Q: The starting design is an antibody Fv against aspartate 1-decarboxylase.

Target: MLRKLLKSKLHRATLTGAELHYEGSLGVDEDLLKAAGLQPNEAVHVWNVNNGSRLQTYVVPAPAGSGAVCLYGSVARKGQAGDVVIIAAFGWMDEEEARVHRPQVVLLGEGNQVKAVR

Starting design: VH: EVQLVQSGAEVKKPGASVKVSCKASGYSFTSSVFHWVRQAPGQGLEWIGYIVPVIGKITYRRKFQGRVTMTADTSTSTVYMELSSLRSEDTAVYYCARILPENYFSWAMDYWGQGTLVTVSS VL: DVQVTQSPSSLSASVGDRVTITCRSSQSLLYYSGNTYLSWYLHKPGKAPQLLIYEVSKRASGVPDRFSGSGSGTDFTLTISSLQPEDFATYYCQQRLKGTLTFGQGTKVEIK

Here is the predicted structure of the unmutated complex.
């Protein structure tokens, strides 16, 4: 049996921009992608704390250390610079994987700095 | 049109402080990254640091840590760089430069202010 | 603390010459995603720096195709295929790795 479990998340990232006239994606600082175990083009859910919007997209890398978290394309209608979001990735796991799985939760602080990894 | 307009030239004595302004127009201020770069006479370009106004992220080159302060005023679309405890070797042209969100992948500085000459002399 | 070193520090050339400037990084600039963030700038006295090349080989808007960039890892090259009168200037490479930026010391291209 396969179970869908939370793989990882970036908790309380601040959006740095929303650019409507670009290909749809979520640009994320490469250091944050690495901390959350996210690969380029990996599917994510984005939950906007400020306005309640929920969207699905994929991540693309932005310069490491930039703090960038930017909505591109049609999803840019779902937020603006300064909004706080949760970025969550899920994965399908068999019973053995699921039994030992621990989601990787990256807590962000001021400047989108990694505050903790659990 | 993206523009960066800097404050005028300044003459300062050693030990004083200088605050250079950079007013941005032609794109959303809060969606931009701003860098400060200087060039002393006869020297190369020297990066000082950057500010990301929307998230309050600031990074200074270690050499300037403790002497430089960068701030942003979103109501006037202006970034500032203040350098304290000035020495003669701080005589330079100071540039602000701007990165727009579509360039976040490269962090290439393709929008520059006109430069501000700061002269430190006794 | 990633340092970049340019070579040569200066050169003399004539209009029409092919000019090659190198930039060497103290560590690999290849990033997690396979990206490399190395840029080249042109700077003339009394003017702001002008971006020429970003991401190793991409020309900035309005930059003539006589300017090209190449390289990978630690070694990068700016080439001017046929030097023009307006190309006499100082050239800088610039890296960004780990959230800080470093310029090379500059290469001054002078008329012979």
């Amino acid at each position: 049996m396969l179970r869908k479990l939370l793989k990882s998340k970036l908790h309380r990232a601040t959006l740095t921009g929303a650019e409507l006239h670009y290909e749809g994606s979520l640009g994320v600082d490469e250091d944050l992608l690495k901390a959350a175990g996210l690969q380029p083009n990996e599917a994510v859910h984005v939950w906007n704390v400020n306005n309640g919007s929920r969207l699905q997209t994929y991540v693309v890398p932005a310069p490491a250390g930039s703090g960038a978290v930017c909505l591109y394309g049609s999803v840019a209608r779902k937020g603006q610079a300064g909004d706080v979001v949760i970025i969550a990735a899920f994965g399908w796991m068999d019973e053995e994987e699921a039994r030992v799985h621990r989601p990787q939760v990256v807590l962000l602080g001021e400047g989108n700095q990694v505050k903790a990894v659990r | 049109e993206v523009q960066l307009v800097q404050s005028g030239a300044e003459v300062k004595k050693p030990g004083a402080s200088v605050k250079v302004s950079c007013k941005a127009s032609g794109y959303s201020f809060t969606s931009s990254v701003f860098h400060w770069v200087r060039q002393a006479p006869g020297q190369g370009l020297e990066w000082i640091g950057y500010i990301v106004p929307v998230i309050g992220k600031i990074t200074y080159r270690r050499k300037f840590q403790g002497r430089v302060t960068m701030t942003a005023d979103t109501s006037t679309s202006t970034v500032y760089m203040e350098l304290s405890s000035l020495r003669s070797e701080d005589t330079a042209v100071y540039y602000c430069a701007r990165i727009l969100p579509e360039n976040y992948f490269s962090w290439a500085m393709d929008y520059w202010g006109q430069g501000t000459l700061v002269t430190v002399s006794s | 603390d990633v340092q970049v070193t340019q070579s040569p520090s200066s050169l003399s050339a004539s209009v029409g010459d092919r000019v090659t400037i190198t930039c060497r990084s103290s560590q690999s600039l290849l990033y997690y995603s396979g990206n490399t963030y190395l840029s080249w700038y042109l700077h003339k006295p009394g003017k702001a720096p002008q971006l020429l090349i970003y991401e190793v080989s991409k020309r900035a808007s309005g930059v003539p195709d006589r300017f090209s960039g190449s390289g990978s890892g630690t070694d990068f090259t700016l080439t001017i295929s046929s030097l023009q009168p307006e190309d006499f200037a100082t050239y800088y490479c610039q890296q960004r790795l780990k959230g800080t930026l470093t310029f090379g010391q500059g290469t001054k291209v002078e008329i012979k």

How does it sit?

A: All structures and binding outcomes here are computational predictions, and none comes from an assay. Numbering runs sequentially along each chain; antibody residues are marked heavy or light, and the rest are the target's.

In CDR-H2, heavy Ile55 nestles among Thr14, Thr16, Gly67 and Gly111. In CDR-H3, heavy Phe105 covers Val60, Pro61, Ala62 and Tyr72, while heavy Glu102 sits near the similarly charged Glu19. Both chains meet the target loop from Pro63 to Ser66, and CDR-L1 reaches Glu30 on a helix.

Q: What comes of heavy proline 101 to phenylalanine, heavy tryptophan 107 to histidine and light tyrosine 31 to arginine?

A: Heavy Pro101 touches Glu19 and hydrogen-bonds through its backbone to Tyr72. Heavy Trp107 lies against Pro63 and Ser66, and light Tyr31 against Glu30 and Ala64. Predicted affinity is far lower than the starting design's. No reliable pose emerges, so the contacts cannot explain why.

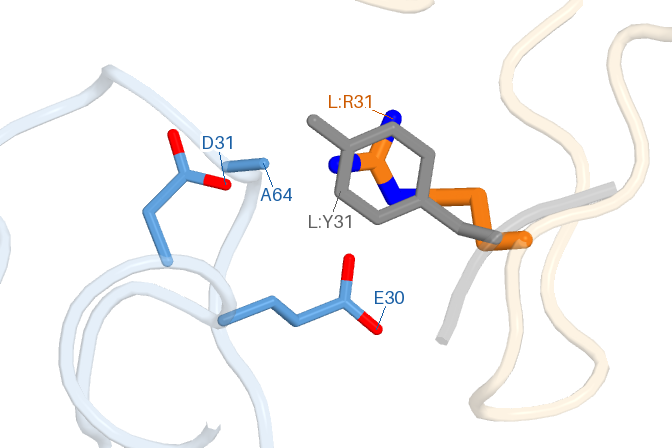
Light tyrosine 31 to arginine, overlaid on the earlier pose, with the old side chain gray, the new one orange and target Glu30, Asp31 and Ala64 blue. Throughout, dashed lines are the polar contacts of just the one model drawn; the discussion ignores those that don't recur across predictions.

Q: And heavy serine 31 to leucine, heavy tyrosine 104 to aspartate and light tyrosine 32 to threonine?

A: Heavy Tyr104 rests on Ala68. Heavy Ser31 only grazes the area around Gly17, as light Tyr32 does Glu30 and Leu33. The predicted loss is large. The pose is uncertain, and no single mutation can be blamed.

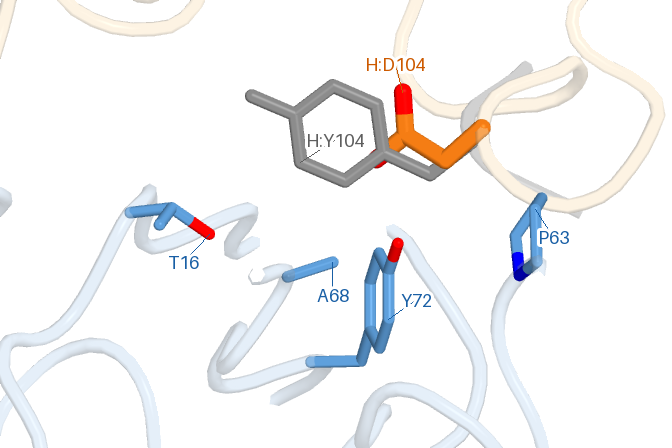
Heavy tyrosine 104 to aspartate, overlaid on the earlier pose near Thr16, Ala68 and Tyr72.

Q: What about heavy isoleucine 55 to asparagine, heavy glutamate 102 to aspartate and light tyrosine 32 to glutamine?

A: Besides its packing, heavy Ile55 shares a backbone hydrogen bond with Gly111. Heavy Glu102 meets Tyr22, and light Tyr32 skims the helix. This variant underperforms badly in silico, without a dependable pose. Losing nonpolar packing at heavy 55 may contribute.

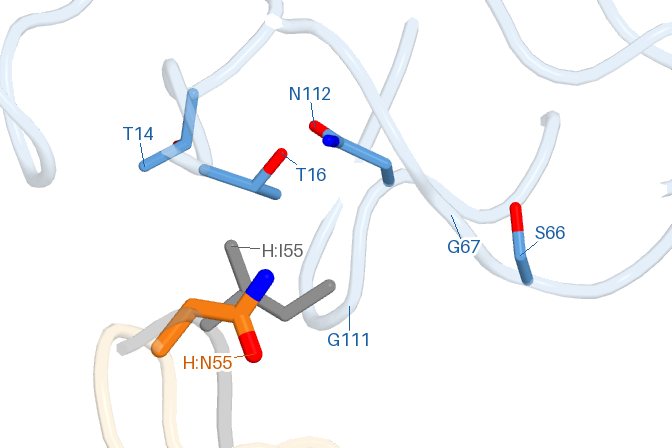
Heavy isoleucine 55 to asparagine, overlaid on the earlier pose near Thr14, Thr16 and Gly111.

Q: How do heavy proline 101 to lysine, light tyrosine 31 to histidine and light tyrosine 37 to histidine fare?

A: Heavy Pro101 contacts Glu19 and Tyr72, light Tyr31 contacts Glu30 and Ala64, and light Tyr37 just reaches Pro63. The combination is computed to be strongly unfavorable, with no trustworthy structure to interpret. The starting design remains the running best.

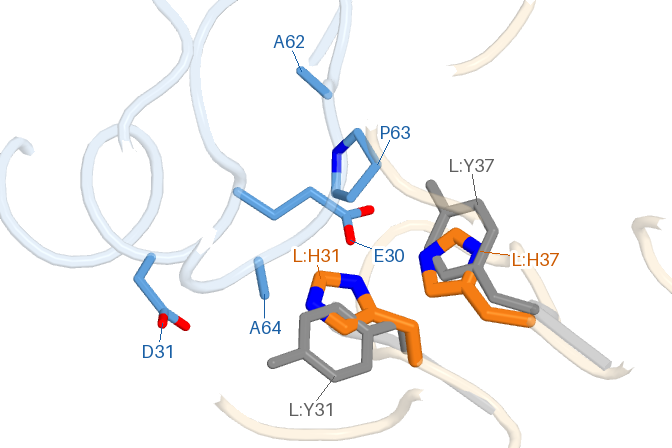
Light tyrosines 31 and 37 to histidine, overlaid on the earlier pose near Glu30, Pro63 and Ala64.

Q: What does light arginine 96 to tyrosine do?

A: Light Arg96, in CDR-L3, leans on Pro63. Predicted affinity is much higher with tyrosine, and this variant becomes the running best. The ring keeps the Pro63 contact, and the residue adds hydrogen bonds to the backbone of Ala64 and Ser66. A rigid ring bearing a hydroxyl probably suits this loop, which offers both a proline surface and exposed backbone.

Elsewhere, heavy Tyr104 bonds to the Thr16 backbone and meets Cys70, and light Tyr37 bonds to Glu30. Heavy Pro101 loses its packing with Glu19, as does heavy Phe105 with Ala62.

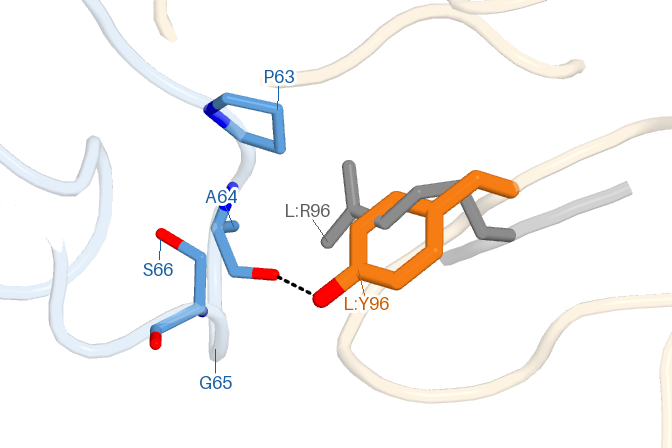
Light arginine 96 to tyrosine beside Pro63, Ala64, Gly65 and Ser66.

Q: What about heavy tyrosine 50 to glutamate, heavy proline 101 to glycine and light tyrosine 31 to histidine?

A: In the running best, heavy Tyr50 bonds to the Gly65 backbone, and heavy Pro101 contacts Cys70 and Tyr72. Light Tyr31 touches Glu30 and Ala64 and bonds to Asp31. Predicted affinity is about the same, so the mutations are not kept.

Heavy Glu50 has no lasting contact, while heavy Gly101 retains the backbone bond to Tyr72. Light His31 meets Glu30, Pro63 and Ala64, gaining a bond to the Ala64 backbone as light Tyr96 loses its own. Gains and losses may cancel.

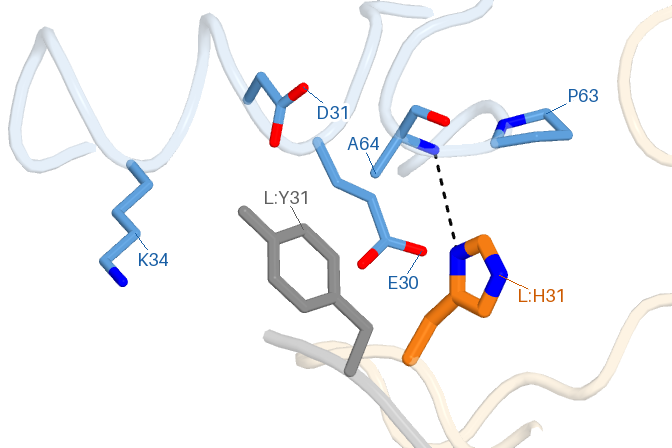
Light tyrosine 31 to histidine beside Glu30, Asp31, Pro63 and Ala64.

Q: And heavy valine 54 to isoleucine, heavy isoleucine 55 to alanine and light tyrosine 32 to isoleucine?

A: Heavy Val54 touches Thr16 and Ala81, next to the heavy Ile55 site. Light Tyr32 now lies along Leu33 and Lys34, bonding to Gln39 and the Leu38 backbone. The predicted effect is strongly negative, and the pose is unresolved. Shrinking heavy 55 or removing the light 32 hydroxyl could each matter.

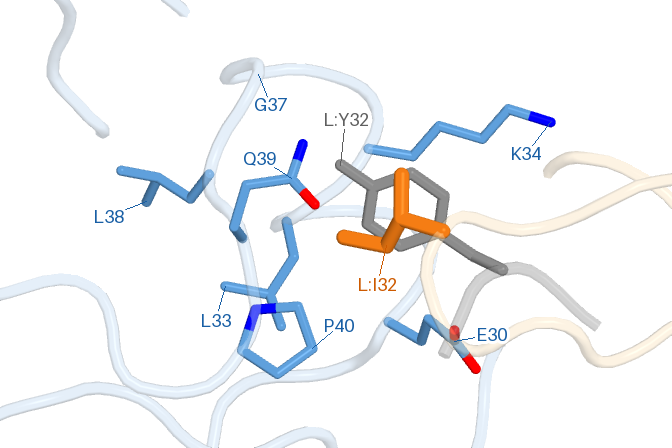
Light tyrosine 32 to isoleucine beside Leu33, Lys34, Leu38 and Gln39.

Q: How does heavy serine 31 to glutamine compare?

A: This CDR-H1 serine brushes Thr16, Gly17, Ala18 and Ala81. The predicted effect is roughly neutral, and serine stays. Glutamine settles against Gly17 and Ala81 and bonds to the Ala18 backbone. The cost of ordering and desolvating a flexible polar side chain may offset those contacts.

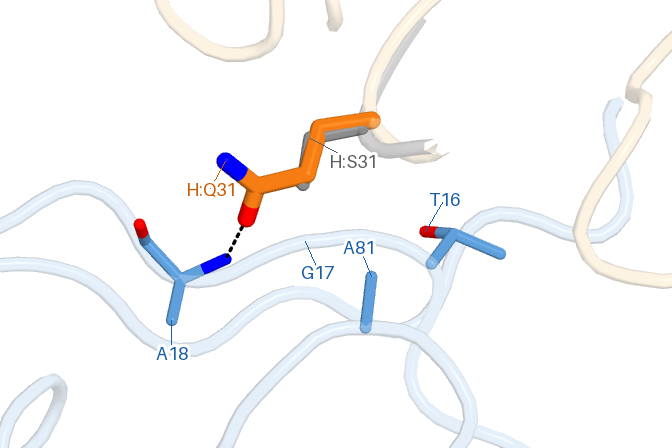
Heavy serine 31 to glutamine beside Gly17, Ala18 and Ala81.

Q: What happens with heavy isoleucine 55 to arginine?

A: The isoleucine fits against Thr14, Thr16, Gly67 and Gly111. This mutation alone brings a large predicted loss. There is no reliable pose to inspect, but a long, charged side chain plausibly fits poorly where a compact, nonpolar one sat.

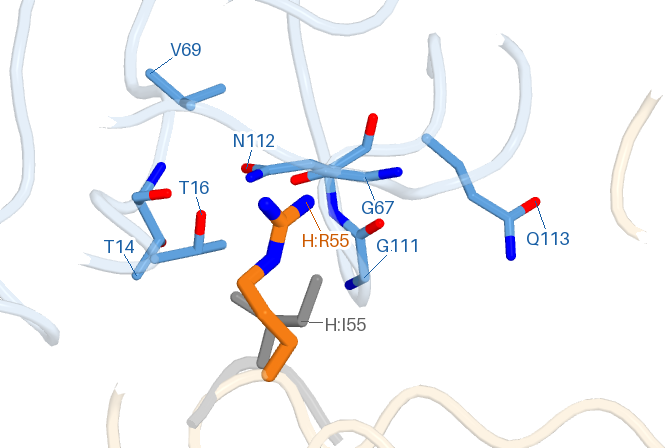
Heavy isoleucine 55 to arginine, overlaid on the earlier pose near Thr14, Thr16, Gly67 and Gly111.

Q: And heavy phenylalanine 105 to leucine?

A: In the running best, the ring contacts Tyr22, Gly27, Val60, Pro61 and Tyr72. Leucine outperforms it in silico and is carried forward. It keeps Tyr22, Val60 and Tyr72 and trades Gly27 and Pro61 for Ala62. A smaller, still hydrophobic side chain may sit more comfortably here, even though light Tyr32 loses its Leu33 contact and Leu38 bond.

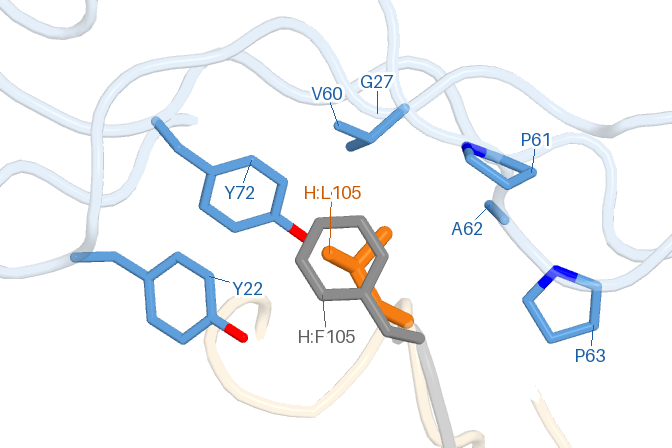
Heavy phenylalanine 105 to leucine among Tyr22, Val60, Ala62 and Tyr72.

Q: What about heavy glutamate 102 to aspartate, heavy tyrosine 104 to isoleucine and light lysine 98 to alanine?

A: Heavy Glu102 is near Glu19, and light Lys98 skims Ala64. Heavy Tyr104 lies against Thr16 and Cys70, bonding to the Thr16 backbone. Predicted affinity is lower. All the new residues make only glancing contact, and heavy Lys57 loses a bond to the Gly65 backbone. Losing the tyrosine's interactions is a likely contributor, though this variant does not isolate it.

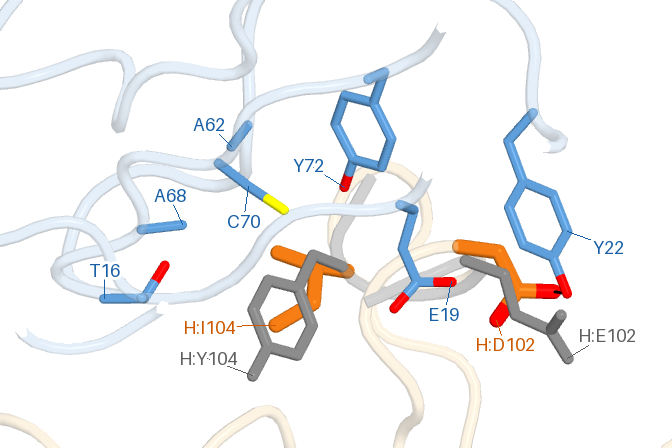
Heavy tyrosine 104 to isoleucine and heavy glutamate 102 to aspartate near Thr16, Glu19 and Cys70.

Q: How about heavy tyrosine 50 to threonine, heavy proline 101 to tyrosine and heavy leucine 105 to lysine?

A: Heavy Tyr50 bonds to Gly65, heavy Pro101 bonds to Tyr72, and heavy Leu105 covers the hydrophobic patch around Val60. The set is computed to be highly unfavorable. Those interactions fade, as do the bonds from heavy Lys57 to Gly65 and heavy Tyr104 to Thr16. Both heavy loops appear to loosen, perhaps partly because lysine suits the patch poorly.

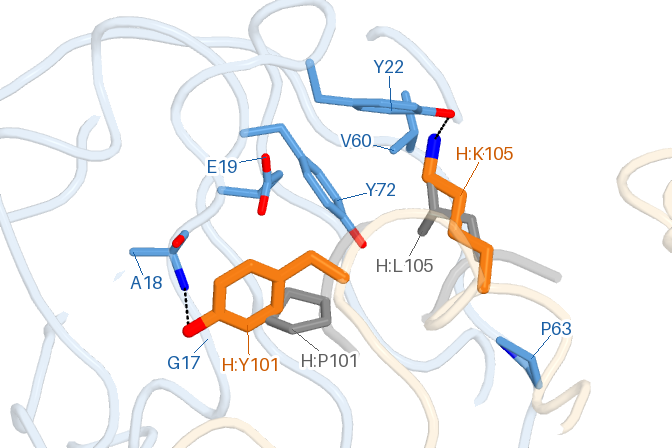
Heavy leucine 105 to lysine and heavy proline 101 to tyrosine near Glu19, Tyr22, Val60 and Tyr72.

Q: What does heavy isoleucine 55 to phenylalanine do?

A: Heavy Ile55 now touches Asn112 as well as Thr14, Thr16, Gly67 and Gly111, and has its backbone bond to Gly111. Predicted affinity is far lower. Phenylalanine loses Gly67, Asn112 and that bond, suggesting that shape matters here as well as hydrophobicity.

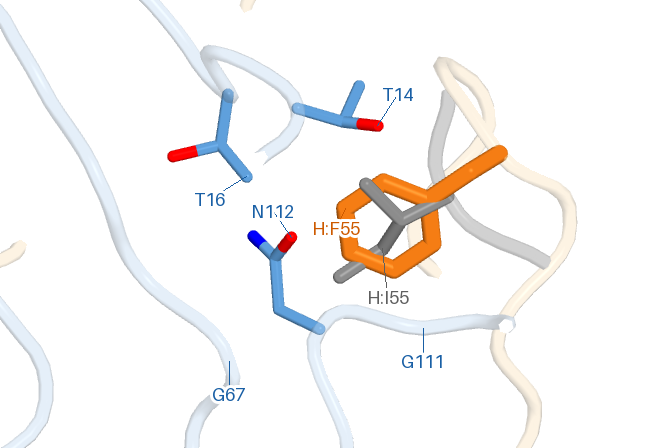
Heavy isoleucine 55 to phenylalanine beside Thr14, Thr16, Gly67, Gly111 and Asn112.

Q: And heavy tyrosine 104 to tryptophan?

A: The tyrosine contacts Thr16 and Cys70 and bonds to the Thr16 backbone. The predicted effect is negative. Tryptophan touches Thr16 and Ala68 but gives up Cys70 and the bond. Extra ring surface apparently cannot replace a well-placed hydroxyl.

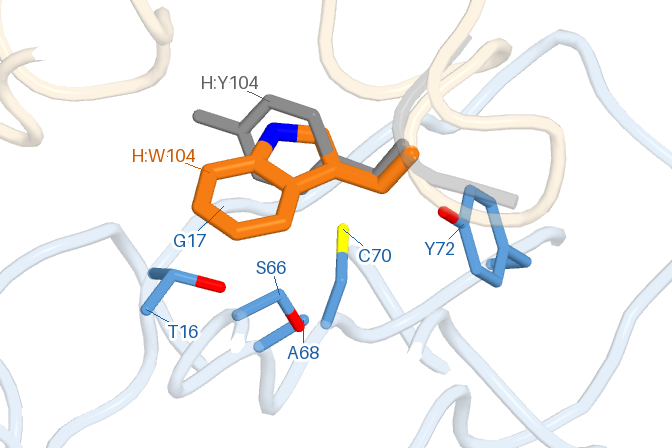
Heavy tyrosine 104 to tryptophan beside Thr16, Ala68 and Cys70.

Q: What comes of heavy leucine 105 to aspartate?

A: Leucine sits against Tyr22, Val60, Ala62 and Tyr72. The variant underperforms by a wide margin in silico. Aspartate hydrogen-bonds to Tyr22 but forfeits the packing, and heavy Ile55 loses its bond to Gly111. The side chains are broadly similar in shape, so placing charge on a nonpolar surface is the likely problem.

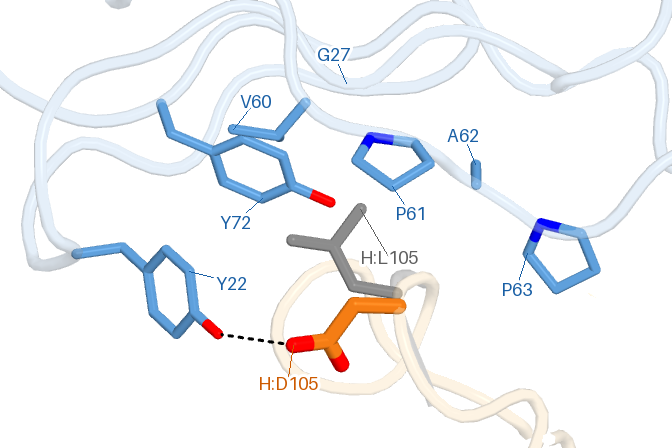
Heavy leucine 105 to aspartate among Tyr22, Val60, Ala62 and Tyr72.

Q: What about heavy glycine 56 to alanine, light tyrosine 31 to serine and light serine 33 to tyrosine?

A: Heavy Gly56 has no stable contact, light Tyr31 touches Glu30, Pro63 and Ala64, and light Ser33 touches Pro61. Together the mutations give a predicted gain and are kept.

Light Tyr33 spreads over Glu30, Leu33, Pro40 and Pro61 and bonds to the backbone of Lys34 and Leu38. Light Ser31 and light Asn35 bond to Glu30, while heavy Ala56 only grazes Glu110. Moving the ring along CDR-L1 may improve the fit to the helix, but the credit cannot be divided.

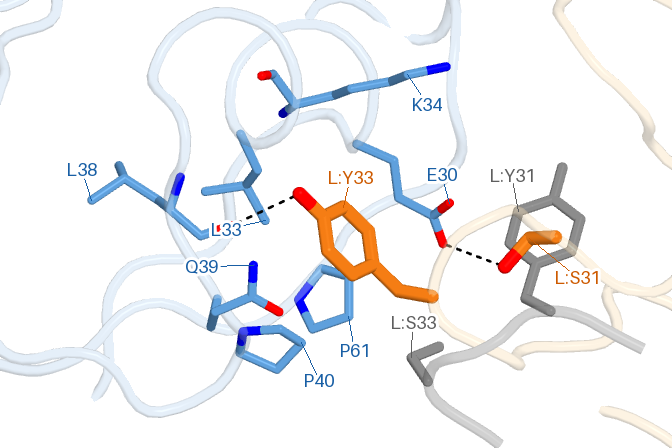
Light serine 33 to tyrosine and light tyrosine 31 to serine near Glu30, Lys34, Leu38 and Pro61.

Q: Which design ranks best overall?

A: The one combining light Ser31, light Tyr33 and light Tyr96 with heavy Ala56 and heavy Leu105. Its predicted affinity is far higher than the starting design's, and its interface is modelled with confidence.

Final design: VH: EVQLVQSGAEVKKPGASVKVSCKASGYSFTSSVFHWVRQAPGQGLEWIGYIVPVIAKITYRRKFQGRVTMTADTSTSTVYMELSSLRSEDTAVYYCARILPENYLSWAMDYWGQGTLVTVSS VL: DVQVTQSPSSLSASVGDRVTITCRSSQSLLSYYGNTYLSWYLHKPGKAPQLLIYEVSKRASGVPDRFSGSGSGTDFTLTISSLQPEDFATYYCQQYLKGTLTFGQGTKVEIK

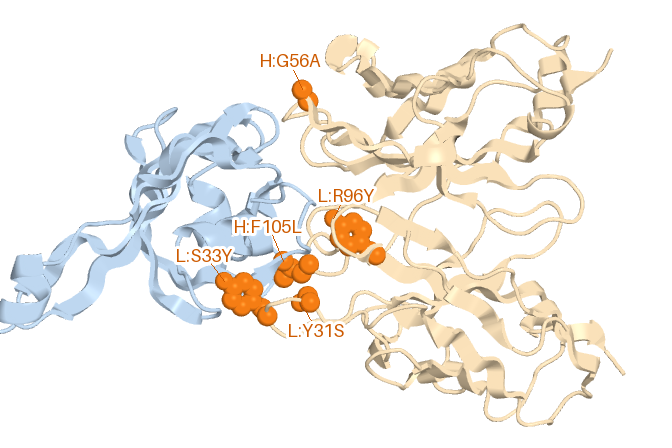
The whole final complex, with the target pale blue, the antibody pale orange and side chains that differ from the start as orange spheres.

Q: What does this target want from a binder?

A: The predictions favor medium-sized, branched hydrophobic side chains at heavy 55 and heavy 105: isoleucine against Thr14, Thr16 and Gly111, and leucine against Tyr22, Val60, Ala62 and Tyr72. They favor tyrosine where a ring can pack while a hydroxyl reaches target backbone, at light 96 beside Pro63 to Ser66 and at heavy 104 beside Thr16. Light Tyr33, with neutral hydrogen-bond donors around Glu30, fits that pattern, though its support comes only from a combined variant.

They disfavor charge or a bulky ring at heavy 55, charge at heavy 105 and replacing the tyrosine at heavy 104. Larger residues at heavy 101 appear only in combinations with large predicted losses, so caution there is tentative. Extra contacts at the rim, as at heavy 31, need not raise predicted affinity.